Side-chain swaps in a minibinder for a CENP-V/GFA domain protein

A tryptophan on a short helix, with aromatic strand residues and several loops nearby, marks this site on a CENP-V/GFA domain-containing protein from leotiomyceta. The sequence shown may be a single domain of that protein. Every structure here, and every verdict on whether binding grows, shrinks or holds, comes from computation rather than measurement.

Target: MTSSDNIKTYTGSCHCGFLRYSIDIDLAEPKATKCNCSICLKLNILSLKIEPPSTLTLISPPTKDDPLLGNYTHGSKSIHFYFCKTCGVSAFYEGKYVTLDGTEVYTLNVNAVTLDPDQGIDLRQFKVQYWDGKASNWAAGARDEPYPGGSY

Starting binder, 69 residues in three helices: SNIIEQLDEMLFMMYMELDEEEVEVMEEILKIIRKIIKKSGGDIDDPDVQKIIAEILQEIVKIIKELKK

Modelled complex:
């Protein structure tokens, strides 16, 4: 078999069932990140990058502007954290940034704890890397354990 | 795991943490950095160059956060 062409469709949802999505991704070697910044800690995000963002399909609600789908922004308001207003679950976030060479990039991450059970996913097997966003300590890079103020 | 991934993560987090005016300033700083590197004959894709850029941007973000206090 050639390299990681094992892309599968996985579903995720909030607790009450209103917010539902699917992603196409290769999870043979699942990797995720956690950051100790305030929003990531308070939303308890286990961040799984979706590349390209178009491989996420919002199943319910049909559009992102549904009034029961929460859309939280902060700072520049370029980054949108989507959550179910009924049960409070934060499912995915997306937004844009400009790379070093001037290219505008749109990125999307799901909160991997919102992936539905019984799909061959074992969250214990995710390799988790930790960032120090609280101290803006990005040059130190990601590591295998939380920075001060972070959690597992 | 490399410096390119670290730089991309830092840039993304800048858009989350900084307000609109601060992001505009950072984008102009990035334009200046790119011009200096190009004029000096440097290679922006060189990992050593990218590490220096990441450290500069990180320190600028820390200064901006301190000024907000």
């Amino acid at each position: 078999m050639t390299s990681s062409d094992n892309i599968k469709t996985y579903t995720g949802s909030c607790h009450c069932g209103f917010l539902r999505y699917s992603i196409d991704i290769d999870l043979a070697e699942p990797k995720a990140t956690k950051c100790n910044c305030s929003i990531c800690l308070k939303l308890n995000i286990l961040s799984l990058k979706i590349e390209p963002p178009s491989t996420l399909t919002l199943i319910s609600p049909p559009t992102k502007d549904d009034p029961l789908l929460g859309n939280y922004t902060h700072g520049s308001k370029s980054i949108h954290f989507y959550f179910c207003k009924t049960c409070g679950v934060s499912a995915f976030y997306e937004g844009k940034y400009v790379t070093l060479d001037g290219t505008e990039v749109y990125t999307l991450n799901v909160n991997a704890v919102t992936l539905d059970p019984d799909q061959g996913i074992d969250l214990r097997q995710f390799k988790v890397q930790y960032w120090d966003g609280k101290a803006s300590n990005w040059a130190a890079g990601a590591r295998d354990e939380p920075y001060p103020g972070g959690s597992y | 795991s490399n410096i390119i991934e670290q730089l991309d993560e830092m840039l993304f987090m800048m858009y989350m943490e900084l307000d609109e005016e601060e992001v505009e300033v950072m984008e102009e700083i990035l334009k200046i950095i790119r011009k200096i590197i190009k004029k000096s004959g440097g290679d922006i894709d060189d990992p050593d160059v990218q590490k220096i850029i990441a450290e500069i941007l990180q320190e600028i973000v820390k200064i901006i956060k301190e000024l907000k206090k």

Each step applies its swaps to the template, the best design so far, and is compared with it. Swapped residues always belong to the binder.

Step 1. What does M16I+I44L do? M16, on helix 1, rests against target I39 and F81, and loop residue I44 against target L100. Result: Predicted affinity rises, and this becomes the template. I16 keeps both partners, adds target I79 and forms a backbone hydrogen bond with target G75. L44 stays on target L100, joined by binder L30. A branched, less flexible side chain may suit the hydrophobic patch at 16, though neither swap is tested alone.

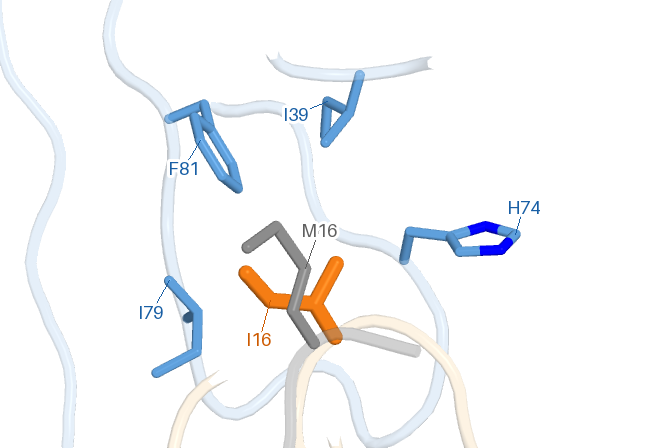
M16I with target I39, H74, I79 and F81, showing the old side chain in gray, the new in orange and the target in blue. Only one of the repeated predictions is pictured each time, with dashes for its possible hydrogen bonds; the text follows the consensus of the predictions, so the two can differ.

Step 2. How does E9F+F12Y+K62T fare? On helix 1, E9 lies against target W131 and W138, and F12 among target I79, Y93, Y97 and T107. K62, on helix 3, meets target S136. Result: Predicted affinity holds about level, so the template stays. F9 keeps both tryptophans and adds target C35, Y12 keeps the same neighbors, and T62 loses contact. Both rings appear tolerated, although gains and losses could be cancelling.

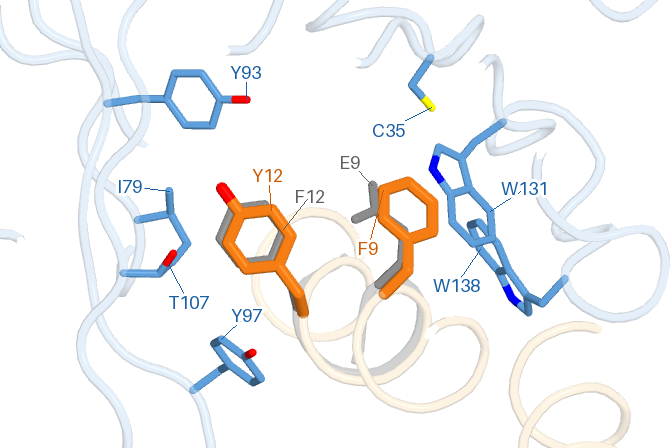
F12Y and E9F with target C35, I79, Y93, Y97, T107, W131 and W138.

Step 3. What follows from L18F+D19S+P47E? In the loop after helix 1, L18 shares a backbone hydrogen bond with target S76, and D19 grazes target G75 and S76. P47, on helix 3, has no lasting target contact. Result: Predicted affinity rises, and all three swaps enter the template. Their contacts are unchanged, while binder Q6 gains target W138. The contacts offer little explanation; an effect on the binder's own shape is possible.

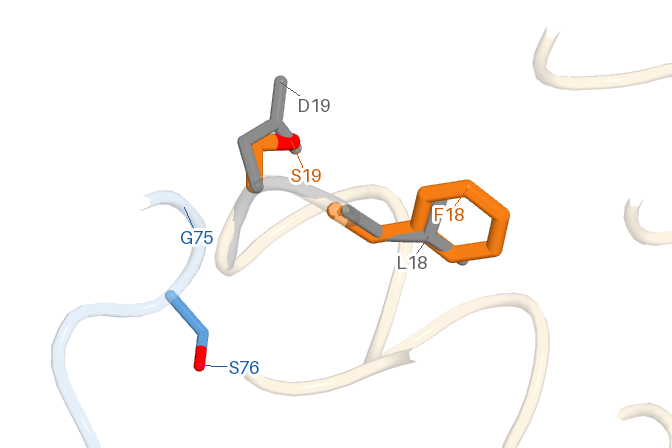
L18F and D19S with target G75 and S76.

Step 4. What about L7I+A54K? L7, on helix 1, only brushes target L100, and A54, on helix 3, makes no regular target contact. Result: There is no real change in predicted affinity, and the template stands. I7 settles against target L100 and K54 reaches target A139, but binder Q6 loses target W138 and A139. These may be even trades at the interface's edge.

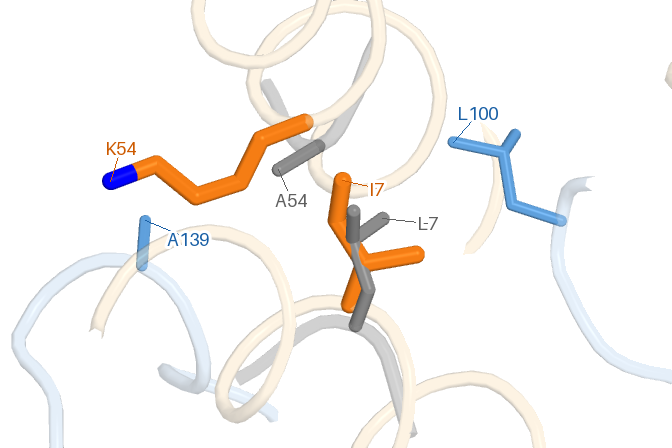
L7I and A54K with target L100 and A139.

Step 5. Where does E9L+E20P lead? E9 spans target W131 and W138, while E20, on helix 2, skims target G75 and S76. Result: Predicted affinity falls, and the pair is dropped. L9 touches only target W131, and P20 meets target S76. Glutamate and phenylalanine both reach the two tryptophans, so reach may matter more than hydrophobicity at 9. Proline could also constrain the neighboring loop.

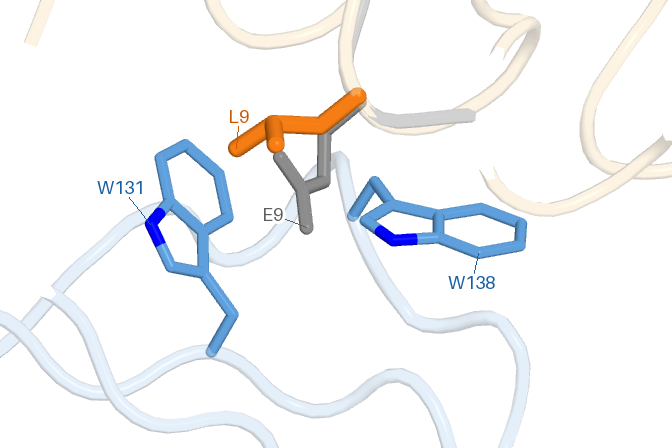
E9L with target W131 and W138.

Step 6. What comes of F18I+E20A? F18 is hydrogen-bonded through its backbone to target S76, which E20 lightly touches. Result: A sharp fall in predicted affinity leaves the template in place. I18 preserves the bond, and A20 rests against target S76. Binder Q6 loses target W138 and A139, but that also happens in step 4 without net cost. The contacts leave this fall unexplained.

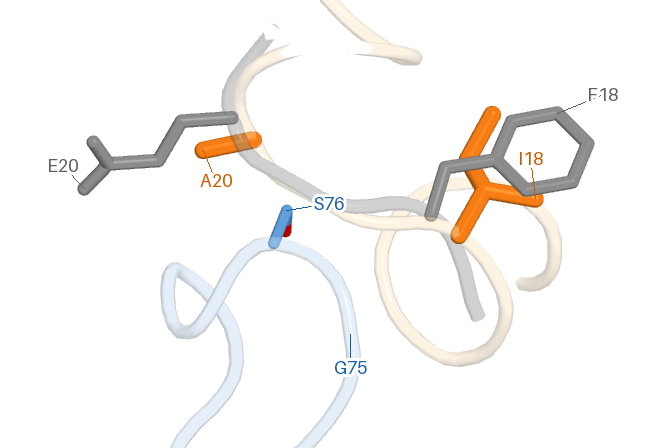
F18I and E20A with target G75 and S76.

Step 7. How does the design respond to Y15D+Q58I? Y15, on helix 1, lies against target I79 and Y97 and hydrogen-bonds to target S76 and the V98 backbone. Q58, on helix 3, touches target S136 and N137 and bonds to the backbone of target W138 and A139. Result: Predicted affinity falls steeply, and both swaps are discarded. The binder can no longer be placed reliably, so new contacts are unknown. Aspartate lacks tyrosine's ring and isoleucine lacks glutamine's amide; either loss could remove an anchor.

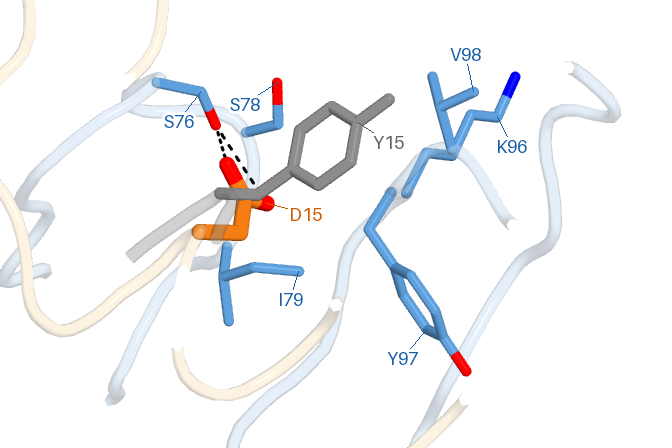
Y15D with target S76, S78, I79, K96, Y97 and V98.

Step 8. What happens with V23M+R34A, both on helix 2? V23 grazes target S76. R34 hydrogen-bonds to the target L100 backbone and lies against target D101. Result: The template is kept, as predicted affinity falls. M23 remains marginal, and A34 only brushes target L100. Losing a hydrogen bond and a positive charge beside an aspartate is the likelier cause.

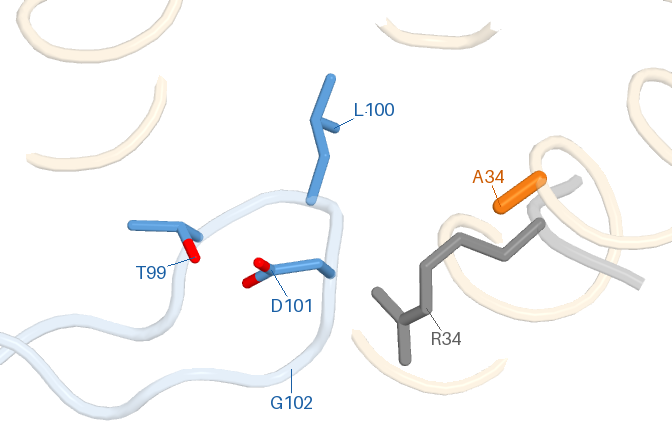
R34A with target T99, L100, D101 and G102.

Step 9. What is the effect of F12H+I16Q? F12 sits among target I79, Y93, Y97 and T107, and I16 against target I39, I79 and F81. Result: Predicted affinity falls a long way, and neither swap survives. H12 hydrogen-bonds to target T107 but loses I79. Q16 loses target I39, and its backbone bond shifts from target G75 to H74. Polar groups probably pay to shed water in this hydrophobic patch, more than a new bond repays.

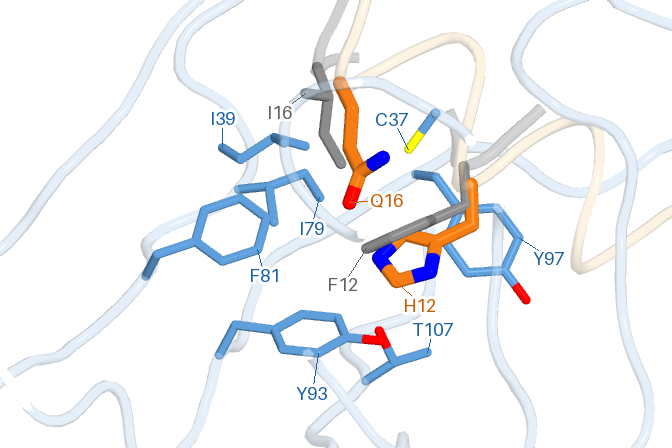
I16Q and F12H with target C37, I39, I79, F81, Y93, Y97 and T107.

Step 10. How does L7F+L11E+F18Y turn out? L7 skims target L100, L11 on helix 1 lies against target Y97 and T99, and F18 has its backbone bond to target S76. Result: The fall in predicted affinity is large, and the template remains. F7 meets target L100, Y18 keeps its bond, and E11 adds a hydrogen bond to the target L100 backbone. Partly burying a carboxylate may be costly, and binder D45 now sits near the like-charged target D101.

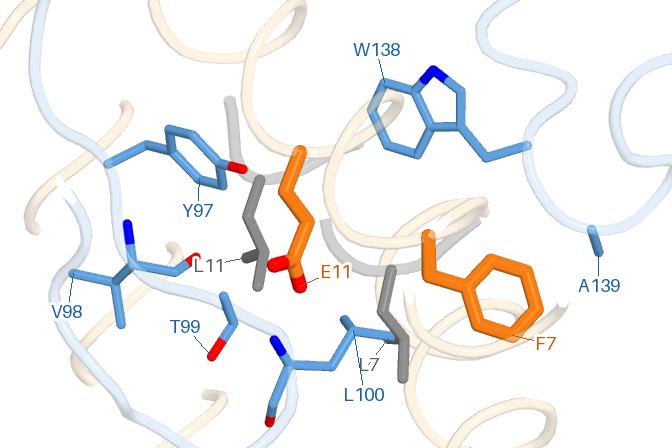
L11E and L7F with target Y97, V98, T99, L100, W138 and A139.

Step 11. What do the conservative swaps D8E+I53L bring? D8, on helix 1, rests against target Y97, and I53, on helix 3, against target L100. Result: Predicted affinity falls, so they are set aside. E8 only grazes target Y97 and T99, while L53 retains target L100. The shorter acid may fit the tyrosine better, though the changed shape at 53 could also matter.

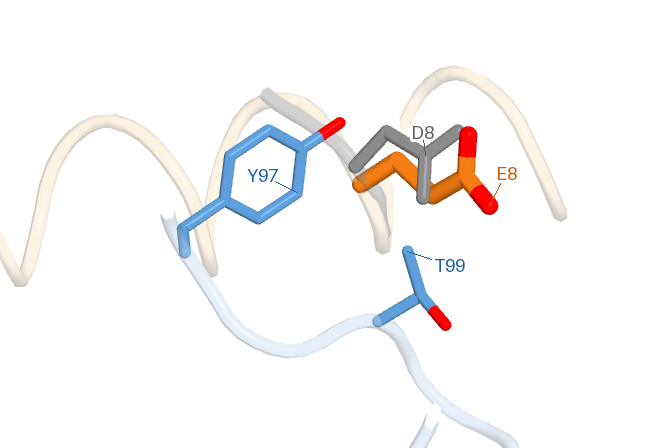
D8E with target Y97 and T99.

Step 12. What does E5K+Q6R+L44Y yield? On helix 1, E5 brushes target W131, and Q6 contacts target W131, W138, A139 and G141. L44 touches target L100. Result: Predicted affinity falls heavily, leaving the template unchanged. K5 stays peripheral, R6 loses target W138 but bonds to the A139 backbone, and Y44 adds target D101. Binder Y15 loses hydrogen bonds to the target S76 and V98 backbones, suggesting that the bulkier side chains shift helix 1.

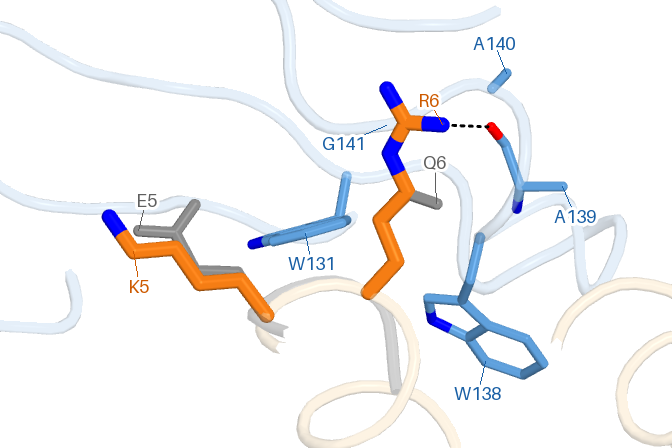
Q6R and E5K with target W131, W138, A139, A140 and G141.

Step 13. What is the outcome of E5S+F18M+K65R? E5 grazes target W131, F18 bonds through its backbone to target S76, and K65, on helix 3, hydrogen-bonds to target S136. Result: Predicted affinity falls far below the template's, and the swaps are dropped. S5 loses contact, while M18 and R65 keep their bonds. Binder Q6 and K62 lose partners, but the contacts hardly account for so large a fall.

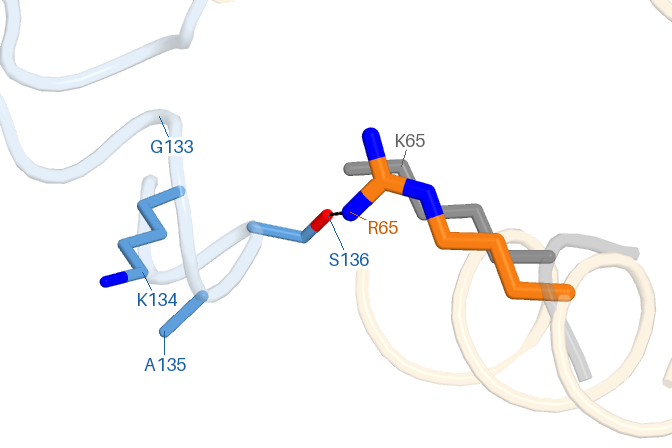
K65R with target G133, K134, A135 and S136.

Step 14. How does E17D+F18M+Q58M compare? E17, ending helix 1, skims target G75 and G133. F18 bonds to target S76, and Q58 to the backbone of target W138 and A139. Result: The template stays, with a steep fall in predicted affinity. D17 remains marginal and M18 keeps its bond. M58 loses its hydrogen bonds and touches only target A139. The missing amide is a plausible cause, but F18M, shared with step 13, may contribute.

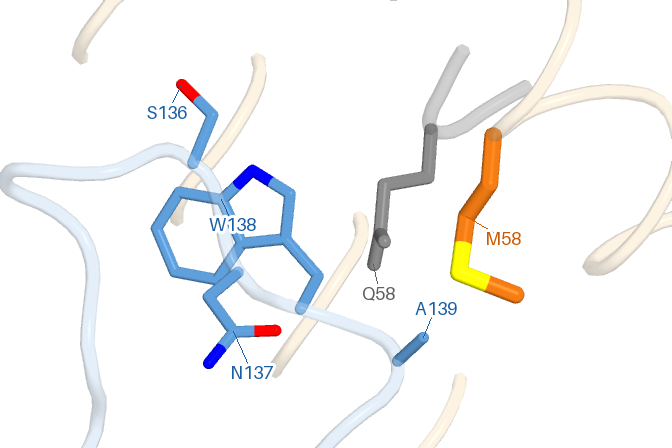
Q58M with target S136, N137, W138 and A139.

Step 15. What results from Q6N+E27K+V49T? Q6 contacts target W131, W138, A139 and G141. E27, on helix 2, brushes target V98, and V49, on helix 3, has no persistent target contact. Result: Predicted affinity rises, making this the template. N6 keeps target W131 and hydrogen-bonds to the A139 backbone, K27 lies against target V98, and T49 stays clear. Arginine makes the same bond in step 12, so any benefit at 6 may depend on making it compactly. Credit cannot be assigned to one swap.

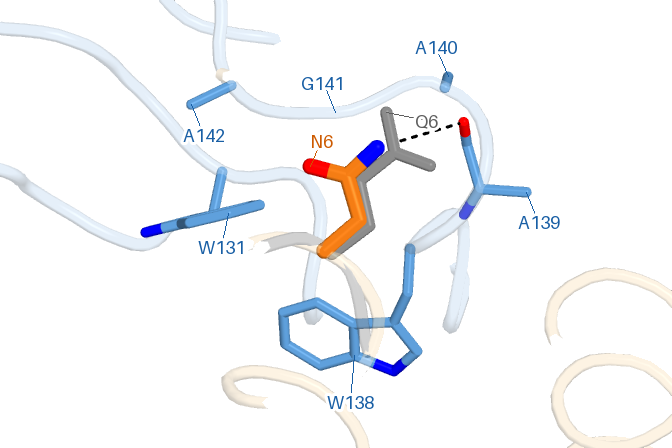
Q6N with target W131, W138, A139, A140, G141 and A142.

Step 16. What does K27Y+I53M+K62L give? K27 touches target V98, I53 target L100, and K62 target S136. Result: Predicted affinity falls sharply, and the swaps are rejected. Y27 adds a hydrogen bond to the target G102 backbone, M53 keeps target L100, and L62 only grazes target A135 and S136. Binder M13, L44 and K65 lose contacts with target C37, L100 and G133, respectively, hinting at a poorer overall fit.

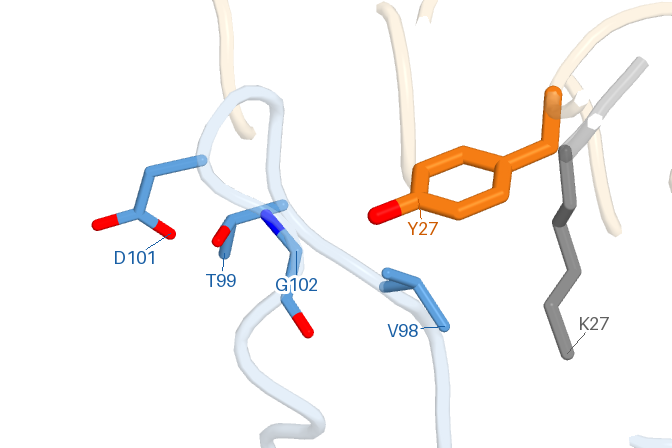
K27Y with target V98, T99, D101 and G102.

The best design is that of step 15, carrying Q6N+M16I+L18F+D19S+E27K+I44L+P47E+V49T, with a confidently modelled interface and predicted affinity far above the start.

Final binder: SNIIENLDEMLFMMYIEFSEEEVEVMKEILKIIRKIIKKSGGDLDDEDTQKIIAEILQEIVKIIKELKK

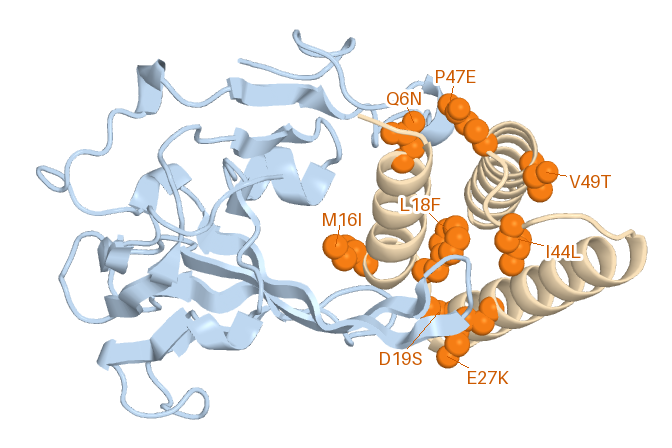
The whole final complex, with the target in pale blue, the binder in pale orange and side chains that differ from the start as orange spheres.

What does this target want? Since swaps always come in groups, preferences at single positions are inferences. The predictions favor a largely hydrophobic helix 1: phenylalanine or tyrosine at 12, tyrosine at 15 and isoleucine at 16, covering target I39, I79, F81, Y93 and Y97, with leucine at 11 against target T99. Binder M10 and M13 lie against target W138, and position 9 seems to need a side chain reaching both target tryptophans.

Around that core, the predictions favor polar side chains that bond to the target's backbone: binder N6 to target A139, R34 to L100, and Q58 to W138 and A139. They also favor keeping binder D8 beside target Y97, L44 and I53 around target L100, and K65 at target S136. Phenylalanine is the safest choice at 18, for reasons the contacts do not reveal.

The predictions argue against acids at 11 or 15, more polar replacements at 12 and 16, nonpolar ones at 34 or 58, and extra bulk at 6 and 44 together. An added hydrogen bond is no guarantee of higher predicted affinity, especially when the surrounding fit suffers.